Designing a minibinder against a Bradyrhizobium short-chain dehydrogenase

The target is a short-chain dehydrogenase from Bradyrhizobium, possibly a single domain of it, and the binder is a 91-residue miniprotein.

Target sequence: MSGELRNCNVVITGASAGVGRAAAHRFARAGARVGLIARDADALNDVKGELEGLGGAGFVAPADVSNPDEVFAAADSIVRQFGPIDVWINDAMVTVFSPVWKTSRA

Starting design: EEHERLLLKAVELLKEEFSEYEVEEVPSEEGNEYIGRIEALDSGGGPVLLITLRLVYDEDSGKWILVIDIRAANSDDELADRIADFLVRIV

Predicted structure:
């Protein structure tokens, strides 16, 4: 029951506040490893600390989601840290199709 | 078939979690990557929550990625928590 999402690698954009931050907490509490994407690295580090306080795992990958190259780099760093992505959550913005598009370029 | 089951599960869970809102479904219209869209509407017909679901194949890992796009009308902490709980349940 606890850790139902262990081995689940989740990426969340807009992770520094609002729905994204709340989702990060819930996924981490469920056992997921959470990649955190937003522009504000300091805010992301705060969220990572909160996840660690819950016993979960977070990885900070700052990026401007309007910039596909930054999103690719962030996704690559998360994959290097946690392994392949299982779930990708975009909060409030649609510009983050690039990580999914990246999976098609190979 | 698999996309239809995921969409139906998501709609059922959204109705359960947000029973005070009208939940509307817009089924997939574009192949295997776009599953559908779900809207929760307040009493005035205004969108409170918009969720789009897609399943995208990752050739590098050989796995399907569940892509969820969320647009919420406000920053209400209670609503944010409820959305987060819903997201965990559909995964």
């Amino acid at each position: 029951m606890s850790g139902e999402l262990r081995n689940c690698n989740v990426v969340i954009t807009g992770a520094s506040a609002g729905v994204g931050r709340a989702a990060a907490h819930r996924f981490a509490r469920a056992g997921a490893r959470v990649g955190l994407i937003a522009r504000d690295a300091d805010a992301l580090n705060d969220v990572k600390g909160e996840l660690e306080g819950l016993g979960g795992a977070g990885f900070v990958a700052p990026a401007d989601v309007s910039n596909p190259d930054e999103v690719f780099a962030a996704a690559d760093s998360i994959v290097r840290q946690f392994g392949p992505i299982d779930v990708w959550i975009n909060d409030a913005m649609v510009t983050v199709f690039s990580p999914v598009w990246k999976t098609s370029r190979a | 078939e698999e996309h239809e089951r995921l969409l139906l599960k998501a709609v059922e869970l959204l109705k359960e979690e947000f029973s005070e809102y009208e939940v509307e479904e817009v089924p997939s219209e574009e192949g295997n990557e776009y599953i559908g869209r779900i809207e929760a509407l307040d009493s005035g017909g205004g969108p409170v929550l918009l969720i789009t679901l897609r399943l995208v194949y990752d050739e590098d890992s050989g796995k399907w990625i569940l892509v969820i796009d969320i647009r919420a009308a406000n920053s209400d902490d209670e609503l944010a928590d409820r959305i987060a709980d819903f997201l965990v349940r559909i995964v």

The binder's fourth strand runs alongside the target's Asp86 to Ala92, with Leu66, Ile68 and Ile70 making backbone hydrogen bonds. Its second helix lies against a target helix, where binder residues Ala80, Ile83, Ala84, Leu87 and Val88 meet a patch that includes target Val19, Ala22, Ala23 and Phe27. Salt bridges join binder Asp81 and Asp85 to target Arg26, and binder Lys63 to target Asp86.

All structures and effects described here are computed predictions of the interface, not measurements. Each trial makes swaps in the incumbent, the best design so far, and is compared with it. Residues belong to the binder unless marked as the target's.

1. Q: What happens with Glu59Pro in a loop and Asp81Gln in the second helix? A: Predicted affinity stays about level, and the starting design remains the incumbent. Glu59 only grazes target Ser104 and Ala106, and proline makes no lasting contact. Neutral Gln81 gives up the salt bridge to target Arg26, while elsewhere Val56 leaves target Val100. The bridge seems dispensable, perhaps because Asp85 still pairs with that arginine.

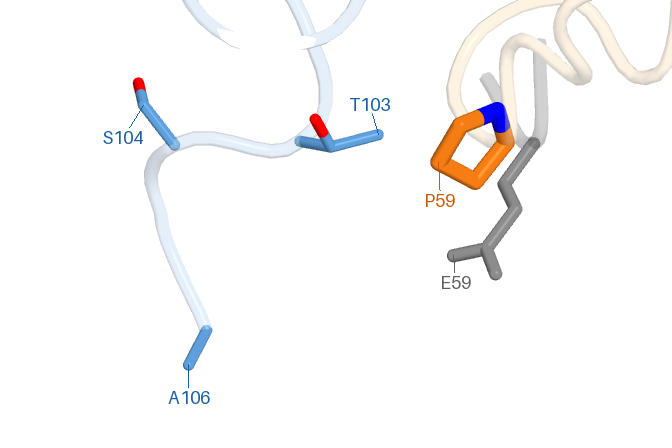
Glu59Pro near target Thr103, Ser104 and Ala106, with the old side chain gray, the new one orange and target residues blue. The close-ups each come from a single predicted structure, whose polar contacts are dashed; some don't hold up in repeat predictions, and the text doesn't count them.

2. Q: How do the aromatic swaps Asp60Phe and Asp81Trp fare? A: Computed binding hardly moves, so neither is kept. Loop residue 60, previously free, now rests against target Lys102, and Trp81 trades the salt bridge for contact with target Ala22 and His25. Ile65 also reaches target Trp101 as Val56 loses target Val100. The gains may simply offset the losses.

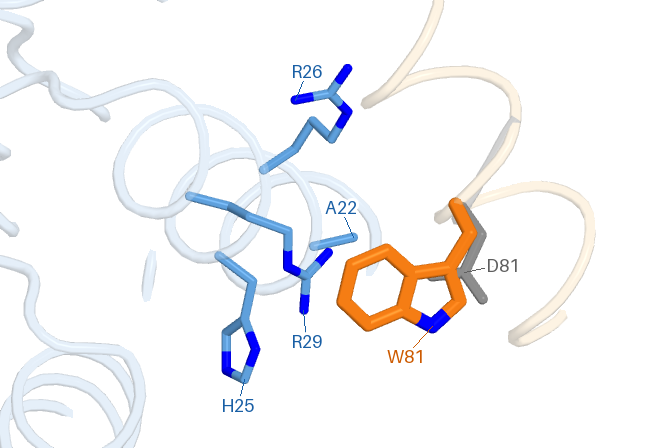
Asp81Trp with target Ala22, His25, Arg26 and Arg29.

3. Q: What follows from Ile68Thr and Ile70Val, both in the fourth strand? A: The design is about as likely to bind, by the model, and the incumbent stays. Thr68 keeps its backbone bonds to target Trp88 and Asn90 but loses side-chain contact with target Ile89. Val70 still bonds to target Asn90, though it lets go of target Val19 and Ala92. Both new residues are beta-branched and suit a strand, which may preserve enough of the pairing.

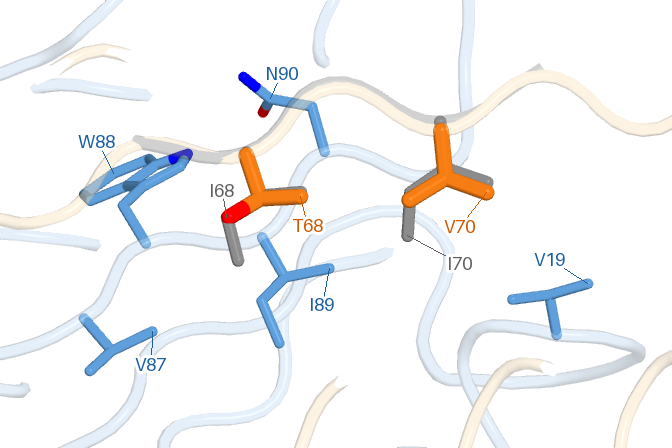
Ile68Thr and Ile70Val with target Val19 and Val87 to Asn90.

4. Q: What is the effect of Asp58Asn in the third strand with Asp60Glu in the loop after it? A: No real change in affinity is expected, and the pair is dropped. Neither position holds the target before or after, so removing one charge and extending another has little to act on. Ile65 picks up target Trp101, and Val56 releases target Val100.

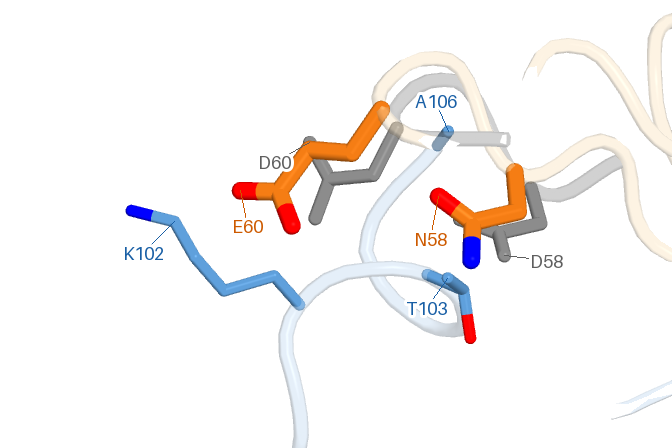
Asp58Asn and Asp60Glu near target Lys102, Thr103 and Ala106.

5. Q: How does the fourth strand respond to Val67Thr and Ile70Phe? A: Predicted affinity is much the same, leaving the incumbent in place. Residue 67 only skims target Trp88 and Asn90 in either form. Phe70 retains the backbone bonds and the contact with target Val19, and spreads onto target Ile89, Asn90 and Asp91. Meanwhile Ala84 loses target Arg26 and Val56 loses target Val100. The ring fits, but with no net benefit in this pair.

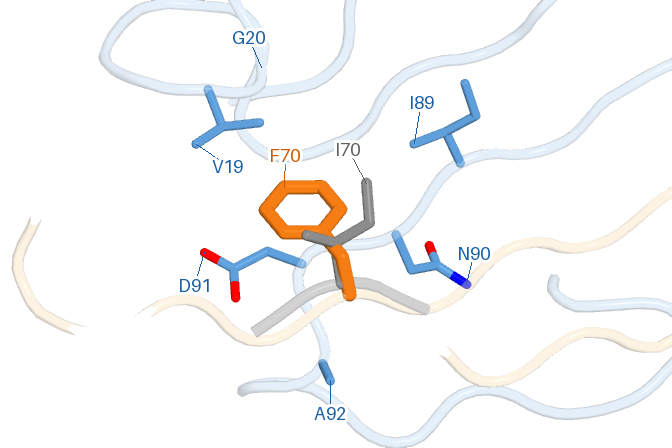
Ile70Phe with target Val19, Gly20 and Ile89 to Ala92.

6. Q: What comes of Leu66Val in the fourth strand and Asp85Ser in the second helix? A: They are expected neither to help nor to hurt, and are not carried forward. Val66 makes the same backbone bonds to target Asp86 and Trp88, which need no particular side chain. Ser85 cannot form a salt bridge and only brushes target Arg26, and Ile68 slips off target Ile89. This bridge also looks expendable, at least with Asp81 present.

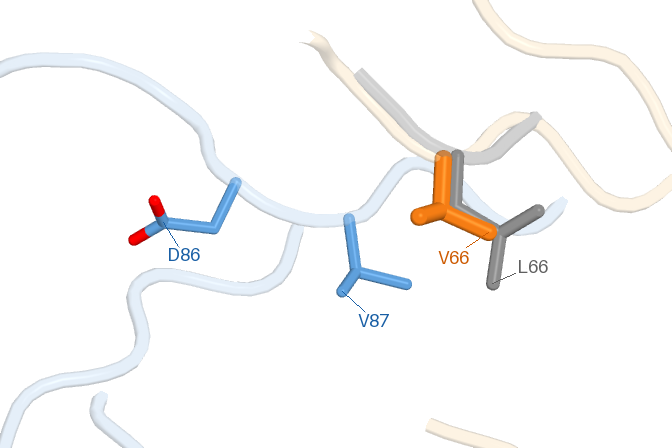
Leu66Val beside target Asp86 and Val87.

7. Q: Where do Glu59Gln in the loop and Arg71Lys in the fourth strand leave the design? A: Computed binding is essentially unchanged, as is the incumbent. Residue 59 loses its faint contact with target Ser104 and Ala106, and the shorter Lys71 no longer skims target Ala92. Both appear peripheral. Ile70 also parts from target Val19, and Val56 from target Val100, without evident cost.

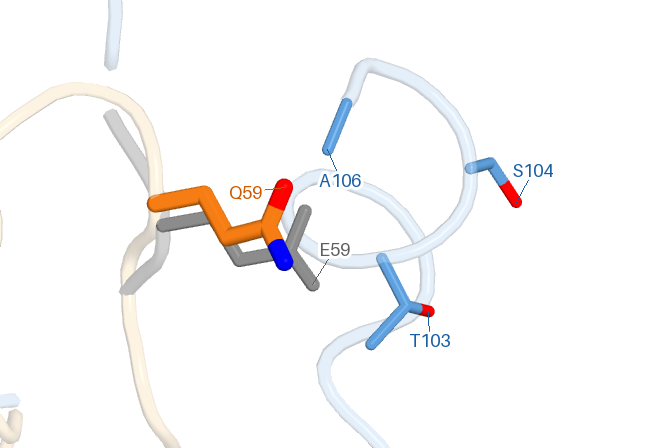
Glu59Gln near target Thr103, Ser104 and Ala106.

8. Q: What happens when the loop swap Glu33Asp is paired with Ile70Val? A: Predicted affinity increases, and this design becomes the incumbent, carrying both swaps forward. Residue 33 has no lasting contact with the target in either form. Val70 keeps the backbone bonds to target Asn90 and Ala92 but gives up target Val19, and Val56 leaves target Val100. These contacts do not explain the gain. Ile70Val brought none alongside Ile68Thr in trial 3, so neither swap can be credited alone.

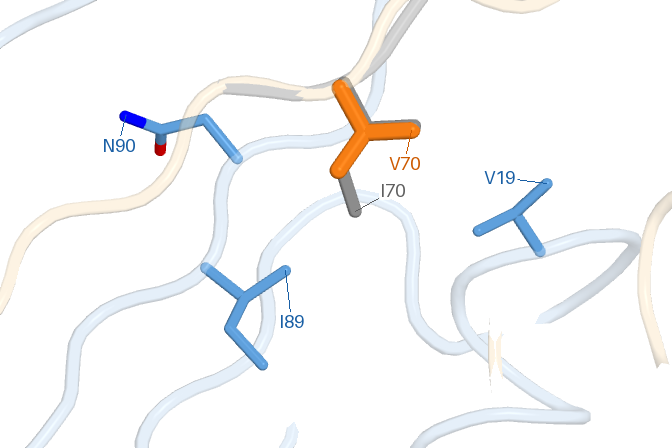
Ile70Val with target Val19, Ile89 and Asn90.

9. Q: How do Arg71His in the fourth strand and Val88Leu in the second helix compare with the incumbent? A: The model finds binding about equally likely, so they are set aside. His71 lies lightly against target Ala92, as arginine does, and also grazes target Val94. Leu88 covers target Arg26 and Phe27 just as valine does, and Ala80 gains target Gly18. A somewhat larger hydrophobic residue seems to serve equally well at 88.

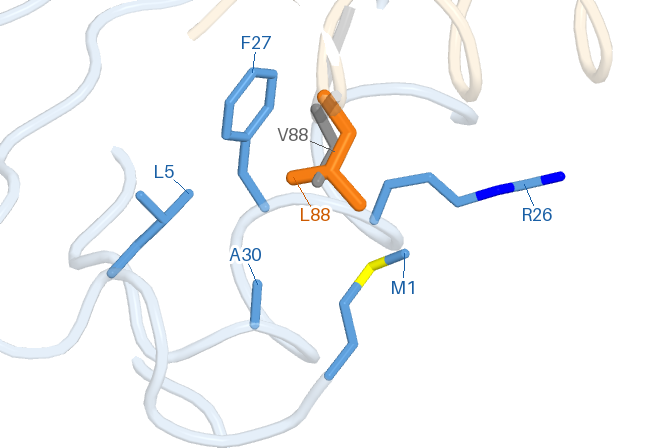
Val88Leu with target Met1, Leu5, Arg26, Phe27 and Ala30.

10. Q: What do Ile83Phe and Asp85Trp do in the second helix? A: They are expected to reduce affinity and are discarded. Phe83 meets target Val19 as isoleucine does, while Trp85 leans on target Arg26 without the salt bridge. Losing that bridge was tolerated in trial 6, so added bulk is a plausible cause, though the contacts do not show which ring is responsible.

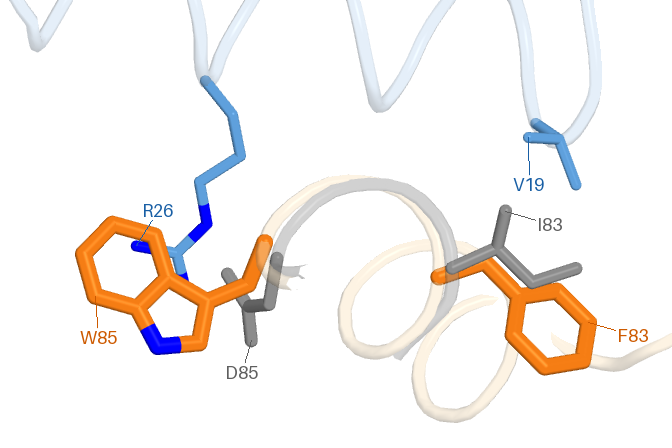
Ile83Phe and Asp85Trp with target Val19 and Arg26.

11. Q: What results from Asp60Glu in the loop with Val88Gly in the second helix? A: Predicted affinity holds roughly steady, and the incumbent stands. Glu60 just reaches target Lys102. With no side chain, Gly88 keeps only glancing contact with target Leu5, Arg26 and Phe27, and Ala84 loses target Arg26. The hydrophobic contact at 88 therefore appears optional.

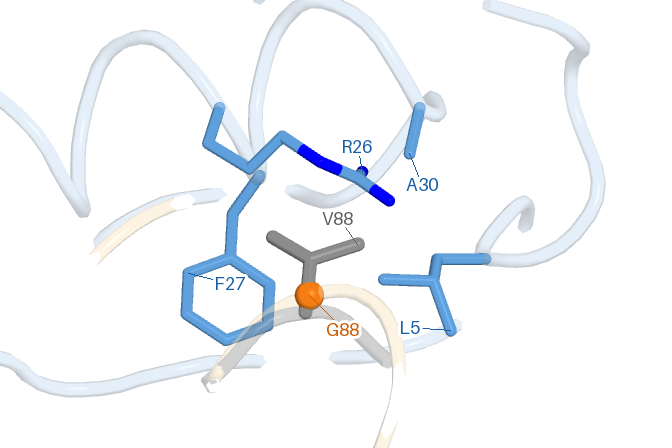
Val88Gly with target Leu5, Arg26, Phe27 and Ala30.

12. Q: What is the outcome of Lys63Ala and Leu66Ile in the fourth strand? A: Computed binding stays close to the incumbent's, and neither swap is adopted. Alanine abandons lysine's contact with target Pro84 and its salt bridge to target Asp86. Ile66 preserves the backbone bonds, and Arg54 newly meets target Phe97. The strand pairing apparently holds without the charge pair at its end.

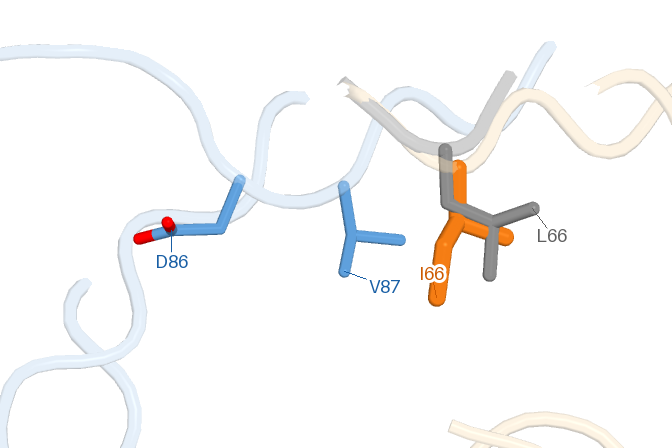
Leu66Ile beside target Asp86 and Val87.

13. Q: What about Arg54Tyr in the third strand and Ser61His in the loop? A: Little difference in affinity is expected, so the incumbent is retained. Arg54 has no stable partner on the target, and tyrosine merely brushes target Lys102. His61 rests on target Pro84 as serine does. These edge positions seem to have room for rings but gain little from them.

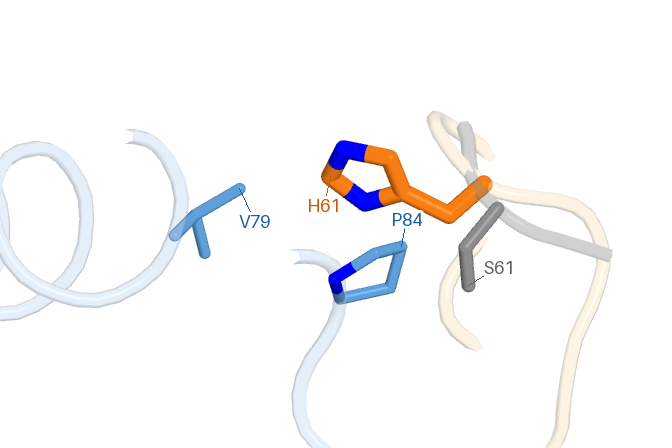
Ser61His with target Val79 and Pro84.

14. Q: How does the design fare with Lys63Arg in the fourth strand and Leu87Arg in the second helix? A: It is far less likely to bind, by the model, and both swaps are dropped. Arg63 reproduces lysine's contacts with target Pro84 and Asp86. Leu87 nestles against target Phe27 and Ile89, whereas Arg87 finds no lasting partner. The binder shifts, with Ser61 leaving target Pro84 and Ala84 leaving target Ala22. The likelier cause is a charge placed in a hydrophobic site, although it is not tested alone.

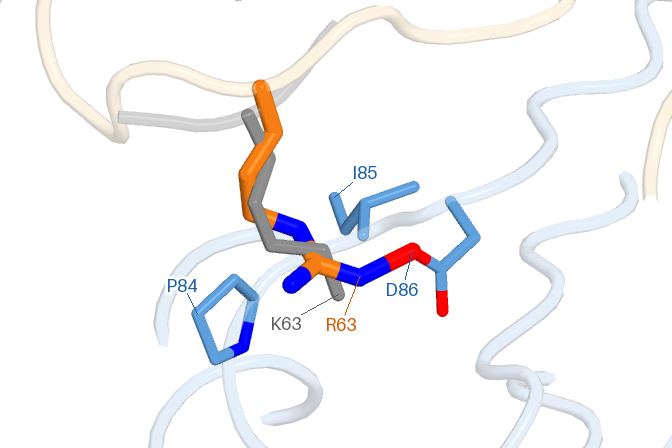
Lys63Arg with target Pro84, Ile85 and Asp86.

15. Q: What follows from Ile68Val in the fourth strand and Ala84Met in the second helix? A: Computed binding goes down sharply, and the incumbent stays. Val68 keeps its backbone bonds but loses target Ile89, a loss tolerated with threonine in trial 3. Ala84 sits against target Ala22, Ala23 and Arg26, and methionine adds target Val19 to these. Despite the extra contact, the longer side chain probably crowds the two helices, though the pairing leaves this unproven.

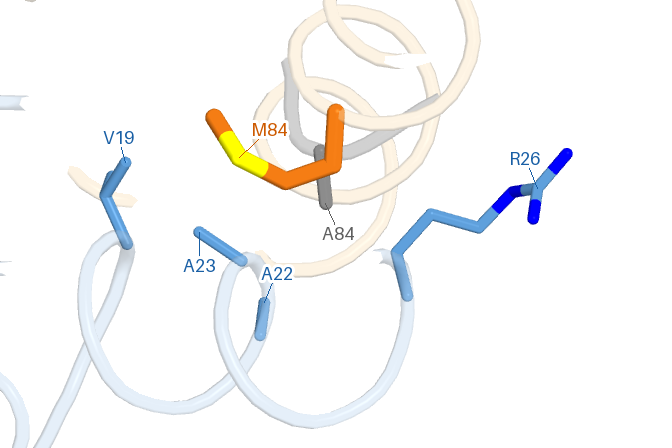
Ala84Met with target Val19, Ala22, Ala23 and Arg26.

16. Q: What is the effect of Asp58Tyr in the third strand and Val88Asp in the second helix? A: The pair is expected to hurt binding and is not kept. Residue 58 stays clear of the target. Asp88 touches target Arg26 without forming a salt bridge and loses target Phe27, while Ala84 loses target Arg26 and Ala80 gains target Gly18. Since leucine and glycine are both tolerated at 88, the penalty may come from a carboxylate beside a hydrophobic patch.

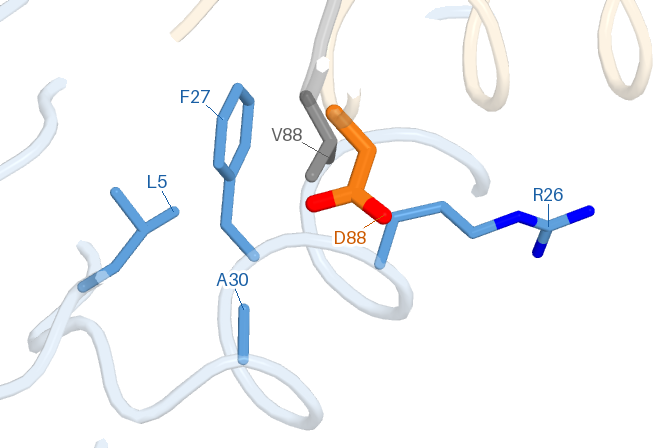
Val88Asp with target Leu5, Arg26, Phe27 and Ala30.

17. Q: What comes of Ser19Pro in a loop and Trp64Tyr in the fourth strand? A: They are expected to enhance affinity, and both enter the new incumbent. Residue 19 stays off the target, and Tyr64 only grazes target Asp86, as tryptophan does. The contacts offer no explanation. Proline might stiffen its loop, or tyrosine might suit the binder's own fold, but the two effects cannot be separated.

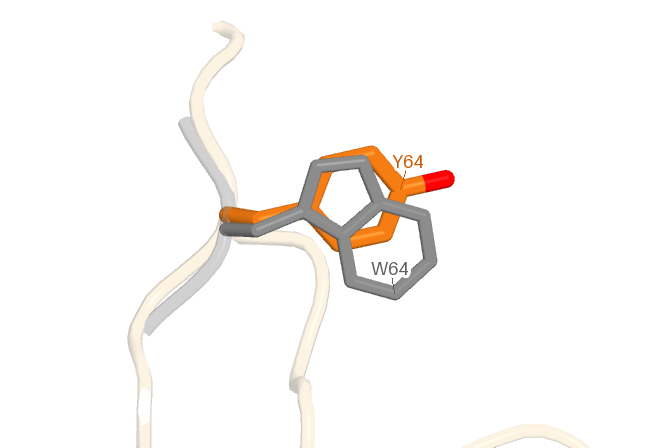
Trp64Tyr, with no target residue close enough to be drawn.

The best design overall is that of trial 17, which differs from the start by Ser19Pro, Glu33Asp, Trp64Tyr and Ile70Val. It is more likely to bind, by the model, and its interface is predicted with confidence.

Final design: EEHERLLLKAVELLKEEFPEYEVEEVPSEEGNDYIGRIEALDSGGGPVLLITLRLVYDEDSGKYILVIDVRAANSDDELADRIADFLVRIV

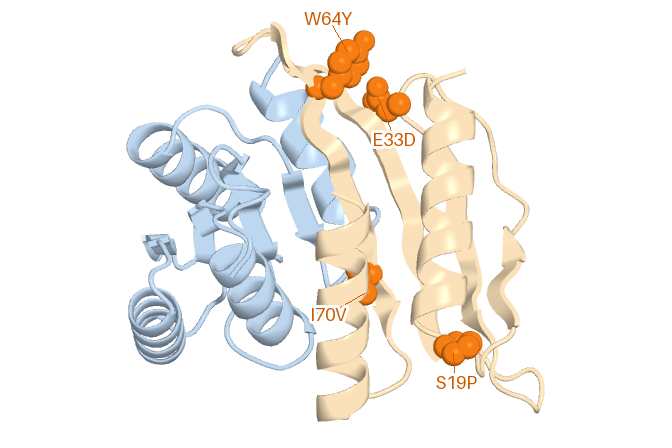
The whole final complex, with the target pale blue, the binder pale orange and the side chains that differ from the start as orange spheres.

The predictions favor a binder that pairs a strand with the target and lays a helix beside it. Positions 66, 68 and 70 supply backbone bonds to target Asp86, Trp88 and Asn90, supported by Ile65 against target Ile85 and Val87, and by Asp69 bonding to target Asn90. Leucine, valine or isoleucine serves at 66, and the best design has isoleucine at 68 and valine at 70.

On the helix, the predictions favor Ala80 and an aliphatic Ile83 against target Val19, a small residue at 84 facing target Ala22 and Ala23, and a hydrophobic leucine at 87 against target Phe27 and Ile89. Val91 extends that patch to target Leu5, and position 88 accepts valine, leucine or glycine. The salt bridges from 63, 81 and 85 each appear dispensable, and swaps at 58 to 61 show no benefit.

Judging from paired swaps, the things to avoid are charge at 87 or 88, a long side chain at 84, and aromatic bulk at 83 and 85 together. Added contact is a poor guide here, as both predicted gains come without any.